The target was the Rap1a immunity protein domain-containing protein from Comamonas.

Target sequence, possibly a single domain: MKTFISILMLLACGAVAAQPAPKLNERLLRAALEDSLKDADSAKFKNIRYKPSEVGLWKMCGQVNAKNGYGAYSGFERFIGFAIKNQGEPLQYLVLSIGEAAESLCAKDGLN

Starting nanobody, numbered sequentially along the chain: EVQLVESGGGLVQAGGSLRLSCVASGITSSEFYLAWYRQPPGNERDWVATISKRKINYADSVKGRFTVSRDNAKNTLYLQMNSLEPEDTATYYCWDMLSEIWGQGTLVTVSS

All structures and binding changes here come from a model's predictions for each variant, and none were measured.

## Candidate 1: T50I

The binder's Thr50, in CDR2, rested against the target's Leu94. With isoleucine there, computed binding was about the same, so threonine stayed. Ile50 leaned on the target's Ile84 instead, apparently trading one hydrophobic contact for another.

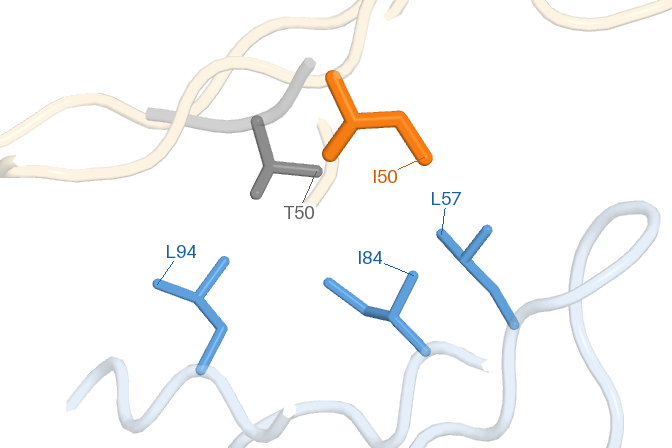
T50I, with the old side chain in gray, the new one in orange and target residues Leu57, Ile84 and Leu94 in blue. These views use one predicted model apiece and draw its polar contacts as dashes; the text follows the consensus of the predictions, so the two can differ.

## Candidate 2: N57W

Asn57, also in CDR2, formed hydrogen bonds with the target's Gln92 and Tyr93 backbone. Tryptophan scored far above it, giving a new best design so far. Trp57 settled against the target's Leu94 and the pose shifted, pairing the binder's Lys55 and Ser61 with the target's Asp35 and Glu89. A broad ring probably suited this hydrophobic strand better than a small amide, though the shift may also have helped.

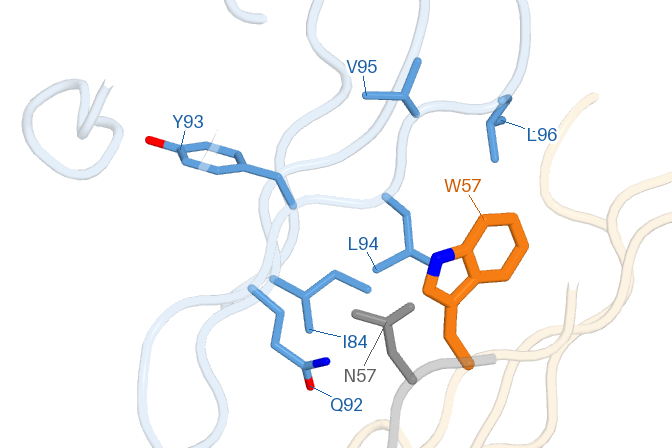
N57W beside target Ile84 and the stretch from Gln92 to Leu96.

## Candidate 3: I56K

Ile56 in CDR2 had no consistent contact with the target. Changing it to lysine had a neutral predicted effect, and the mutation was dropped. Lys56 found no partner either.

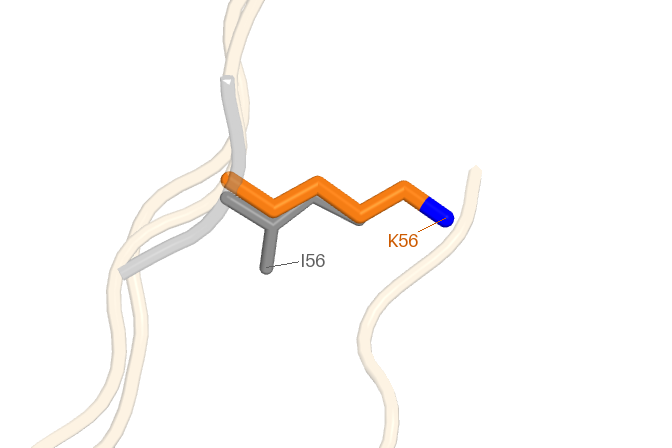
I56K, with no target residue near enough to draw.

## Candidate 4: Y58W

The binder's Tyr58, in CDR2, only grazed the target's Gln92. Tryptophan scored level with it and was not kept. Trp58 hydrogen-bonded to Gln92 through its own backbone, which requires no larger ring.

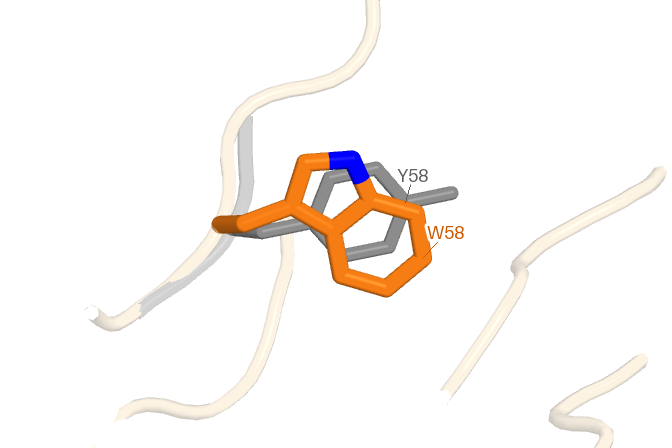
Y58W, with no target residue in drawing range.

## Candidate 5: Y33F

Tyr33 in CDR1 lay against the target's Leu96 and hydrogen-bonded to its backbone. Removing the hydroxyl sent computed binding up, and Y33F joined N57W in the best design so far. Phe33 nestled among the target's Phe82, Leu94 and Leu96, suggesting that this patch preferred a wholly nonpolar partner, even at the cost of a hydrogen bond.

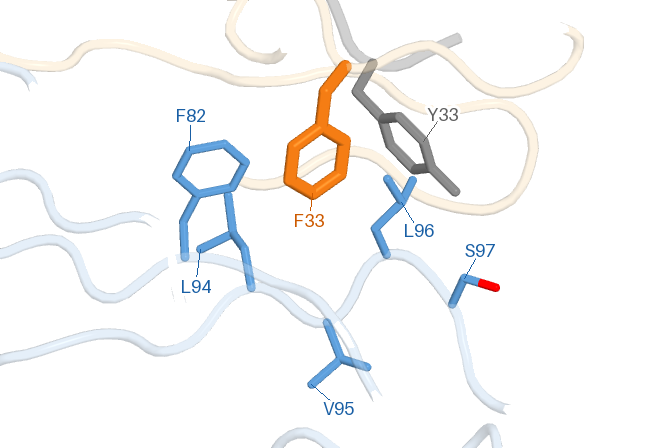
Y33F near target Phe82, Leu94 and Leu96.

## Candidate 6: I56K

This mutation was repeated with Phe33 in place, where the binder's Ile56 still lacked a steady target contact. The prediction hardly moved, and isoleucine remained. Lysine again engaged nothing on the target.

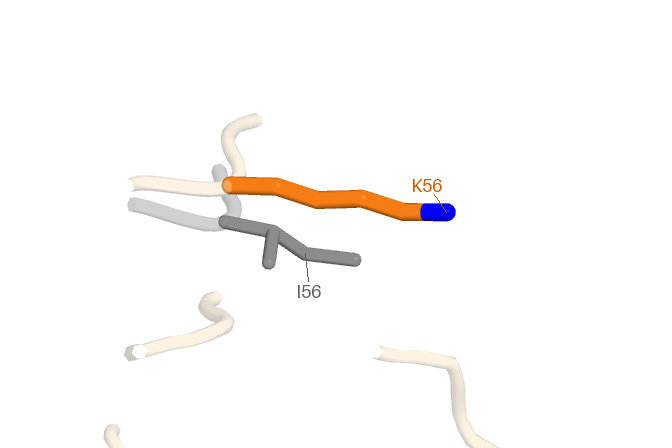
I56K, with no target residue close enough to show.

## Candidate 7: F32A/F33V/K53G/R54D

In CDR1, Phe32 brushed the target's Leu96, while Phe33 touched its Phe82, Leu94 and Leu96. In CDR2, Lys53 had no regular partner and Arg54 hydrogen-bonded to the target's Ser36. The combination came out ahead in the prediction, and all four mutations were carried forward.

Of the new residues, only Val33 held a steady contact, with the target's Leu96. The binder's Lys55 left the target's Asp35 for Ser36, and a like-charge approach between binder Asp60 and target Glu89 disappeared. Less crowding or repulsion may have helped, but this candidate alone could not single out a mutation.

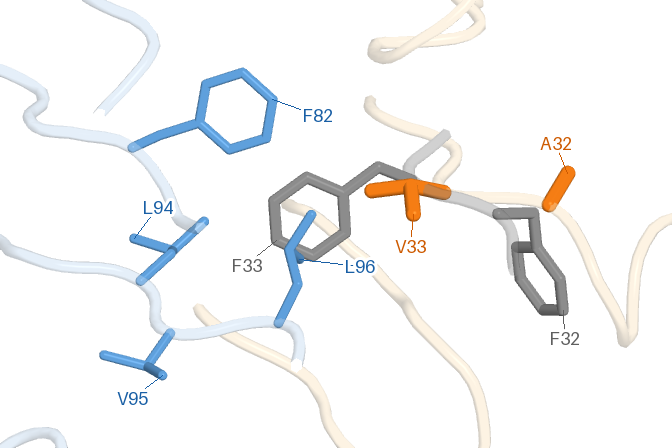
F33V and F32A near target Phe82, Leu94, Val95 and Leu96.

## Candidate 8: V33F

This mutation restored phenylalanine where the binder's Val33 met the target's Leu96. It scored below the best design so far and was discarded. Phe33 now reached only Leu96, so the extra bulk seemed to buy nothing. Because only one position changed, this showed a predicted preference for valine in the remodelled loop.

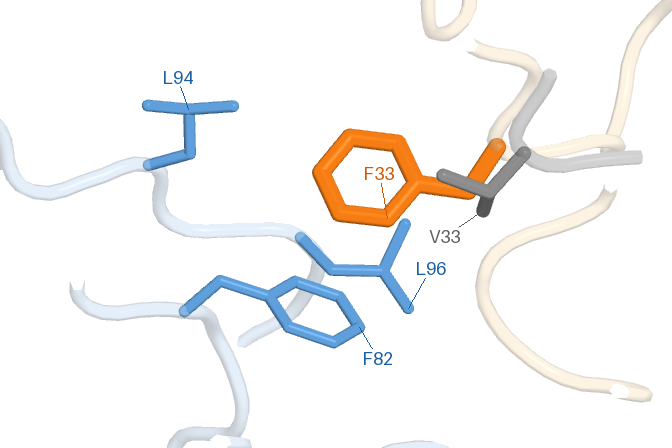
V33F beside target Phe82, Leu94 and Leu96.

## Candidate 9: V33Y/Y58N/M97V/L98Y

The binder's Val33 touched target Leu96, and its Tyr58 backbone now bonded to target Gln92. In CDR3, Met97 lay on the target's Leu57 and Phe82, while Leu98 skimmed its Lys59, Phe82, Leu96 and Leu105. Computed binding went down sharply, and the set was rejected.

Tyr33 and Asn58 kept the old contacts and Tyr98 pressed on target Leu105, but Val97 no longer reached target Leu57. The binder's Glu100 also lost its hydrogen bond to target Ser53. Any of the mutations could have contributed.

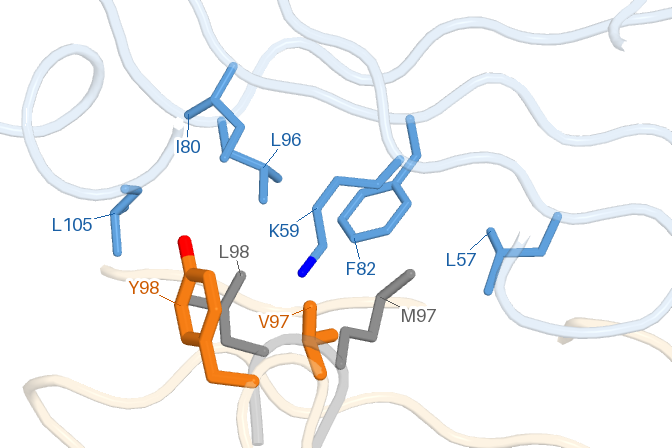
L98Y and M97V with target residues including Leu57, Phe82 and Leu105.

## Candidate 10: T50S

The binder's Thr50 still sat against the target's Leu94. Serine was predicted to be tolerated, with no gain to justify keeping it. Ser50 made only glancing contact with Leu94, suggesting that threonine's methyl group contributed little.

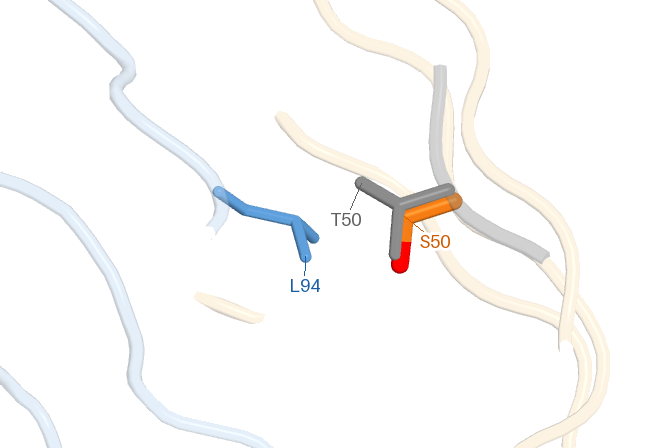
T50S next to target Leu94.

## Candidate 11: S52W/K55M/Y58E/L98W

In CDR2, Ser52 lightly touched the target's Leu96, Lys55 bonded to its Ser36, and the Tyr58 backbone to its Gln92. Leu98 in CDR3 sat loosely by target Leu105 and nearby residues. The predicted effect was strongly negative, so nothing was retained.

Trp52 gained packing against the target's Leu96, and Trp98 against its Ile80 and Leu105, but the hydrogen bonds from binder positions 55, 58 and 60 vanished. The added bulk may have disturbed the fit, although the four effects could not be separated.

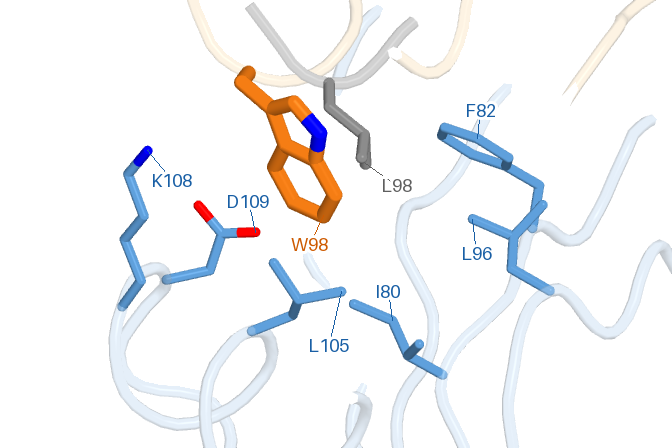
L98W among target residues including Ile80, Phe82 and Leu105.

## Candidate 12: T50L/S52V/K55L/A59L

These mutations made CDR2 more hydrophobic. Thr50 had rested on the target's Leu94 and Lys55 had bonded to its Ser36, while Ser52 grazed its Leu96 and Ala59 its Asn86, Glu89 and Gln92. The candidate came out far behind in the prediction and was dropped. The model could not place this binder reliably, leaving no contacts to interpret.

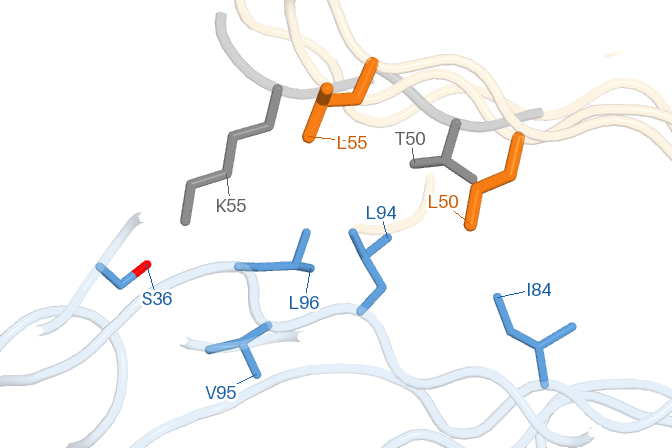
T50L and K55L with target residues including Ser36, Ile84 and Leu94.

## Candidate 13: M97Y

Met97 in CDR3 spanned the target's Leu57 and Phe82. Tyrosine was predicted to be damaging, so methionine stayed. On the target, Tyr97 kept Phe82, added Lys59 and hydrogen-bonded to Asp109, but lost Leu57, as valine had. Methionine's long, flexible chain probably fitted this spot better.

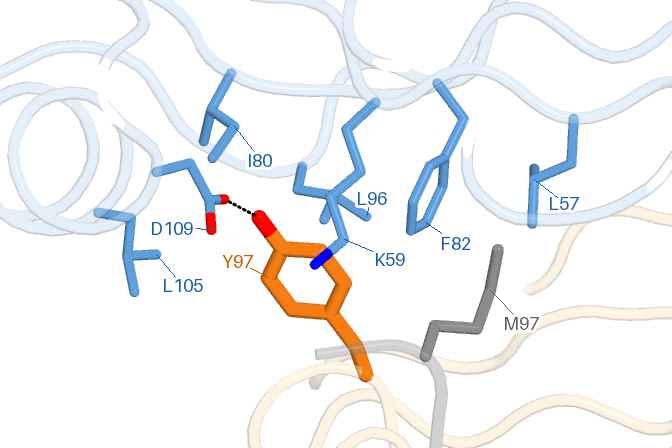
M97Y near target Leu57, Lys59, Phe82 and Asp109.

## Candidate 14: V33Y

The binder's Val33, in contact with target Leu96, was changed to tyrosine on its own. The result scored far below the best design so far and was set aside. Tyr33 still touched Leu96, but binder Met97 lost target Leu57. Taken with the phenylalanine results, this suggested that both the ring and its hydroxyl carried a cost.

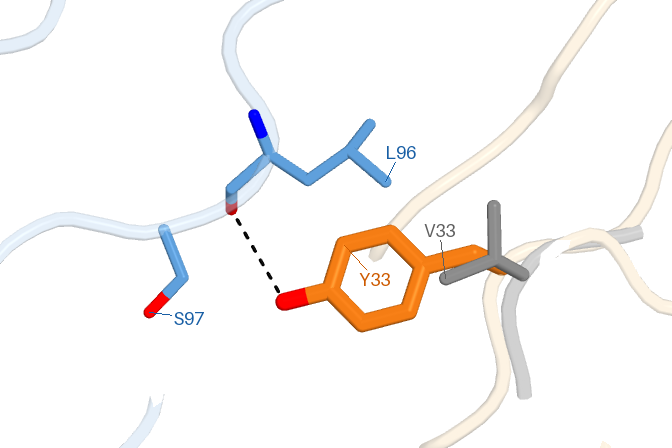
V33Y beside target Leu96 and Ser97.

## Candidate 15: A59S

Ala59 in CDR2 sat just within reach of the target's Asn86, Glu89 and Gln92. Computed binding held steady with serine, and alanine was retained. Ser59 made the same faint contacts, its hydroxyl apparently finding no target partner.

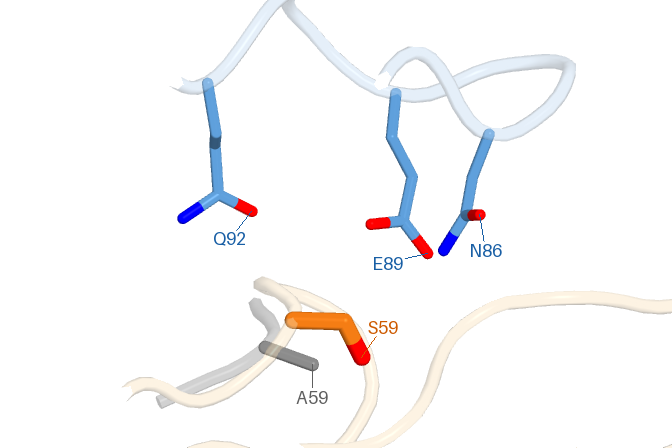
A59S near target Asn86, Glu89 and Gln92.

## Candidate 16: T50Q

Glutamine replaced the binder's Thr50, which lay against target Leu94. Computed binding dropped steeply, and threonine stayed. Gln50 still met Leu94, but the binder's Trp47 and Glu100 lost contacts with the target's Gln92 and Ser53, respectively. Since serine and, earlier, isoleucine were tolerated, the likely problem was a long polar side chain in a hydrophobic space.

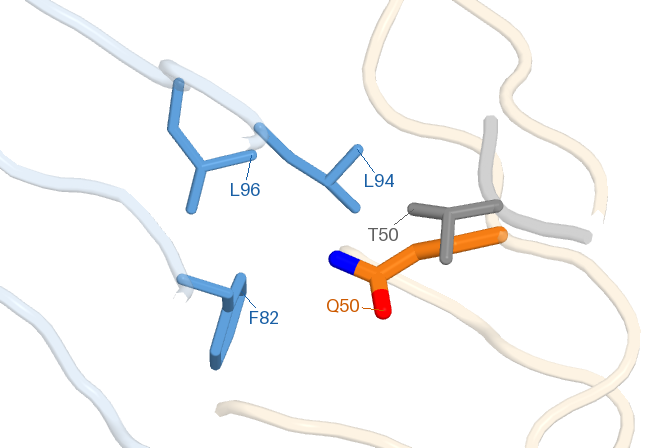
T50Q facing target Phe82, Leu94 and Leu96.

## Candidate 17: E100P

Glu100 in CDR3 hydrogen-bonded to the target's Ser53. Proline came out even in the prediction and was not adopted. Pro100 merely brushed Ser53, so the bond was either minor or offset by new packing elsewhere, such as binder Leu98 against target Phe82.

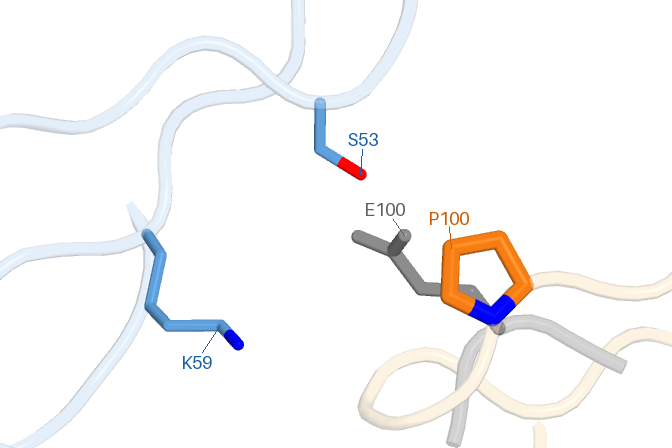
E100P beside target Ser53 and Lys59.

## Candidate 18: L98Y

Leu98 in CDR3 made light contact with the target's Lys59, Phe82, Leu96 and Leu105. The predicted effect of tyrosine was negative, and leucine remained. Tyr98 rested on Leu105, but binder Met97 lost target Leu57 and binder Glu100 lost its bond to target Ser53. The ring may have nudged the loop out of position.

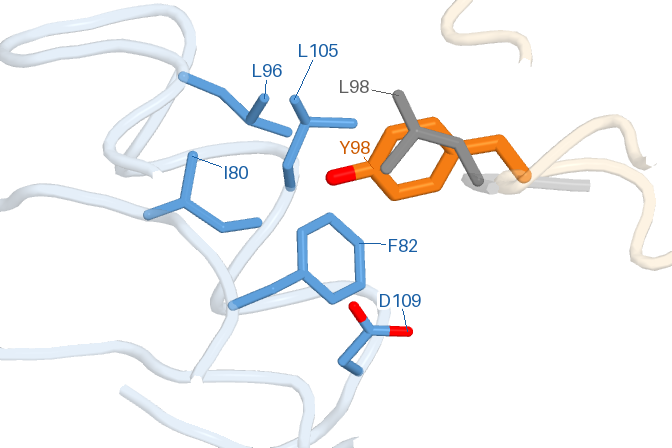
L98Y near target Ile80, Phe82, Leu96 and Leu105.

## Candidate 19: E100T

Threonine took the place of the binder's Glu100, the hydrogen-bond partner of target Ser53. It scored about the same and was not kept. Thr100 had no lasting target contact, a further sign that this bond was dispensable.

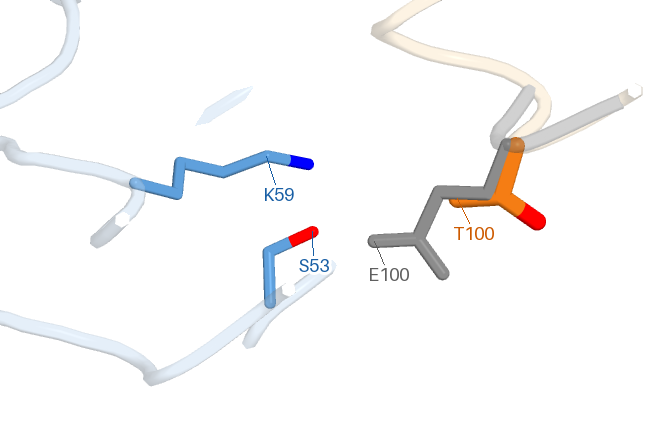
E100T beside target Ser53 and Lys59.

## The final design

The best design overall was candidate 7, which carried F32A/Y33V/K53G/R54D/N57W and scored far above the start, with a confidently predicted interface.

Final sequence: EVQLVESGGGLVQAGGSLRLSCVASGITSSEAVLAWYRQPPGNERDWVATISGDKIWYADSVKGRFTVSRDNAKNTLYLQMNSLEPEDTATYYCWDMLSEIWGQGTLVTVSS

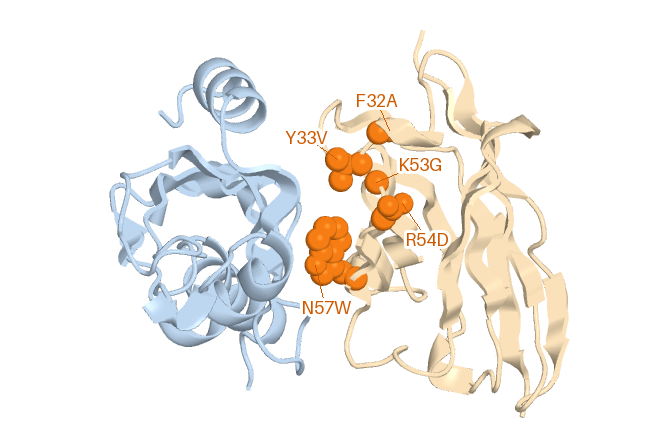
The final complex, with the target in pale blue, the binder in pale orange and side chains changed from the start as orange spheres.

The predictions favored a binder that covered the target's hydrophobic strand residues with well-sized nonpolar side chains. That meant a large aromatic at binder position 57 over target Leu94 and Leu96, a compact valine at 33 against Leu96, and a flexible methionine at 97 across Leu57 and Phe82. The binder's Trp47, Trp95 and Trp102 extended the packing, though they were never varied.

Around this core, the binder's Lys55 hydrogen-bonded to target Ser36, its Tyr58 backbone to Gln92, and its Asp60 backbone and Ser61 to Glu89. Binder positions 56, 59 and 100 tolerated the single mutations tried, and position 50 accepted threonine or serine.

The predictions argued against aromatics at binder position 33, tyrosine at 97 or 98, glutamine at 50, and making several CDR2 residues hydrophobic at once. Of the single mutations that added bulk, only the one at position 57 was predicted to be advantageous.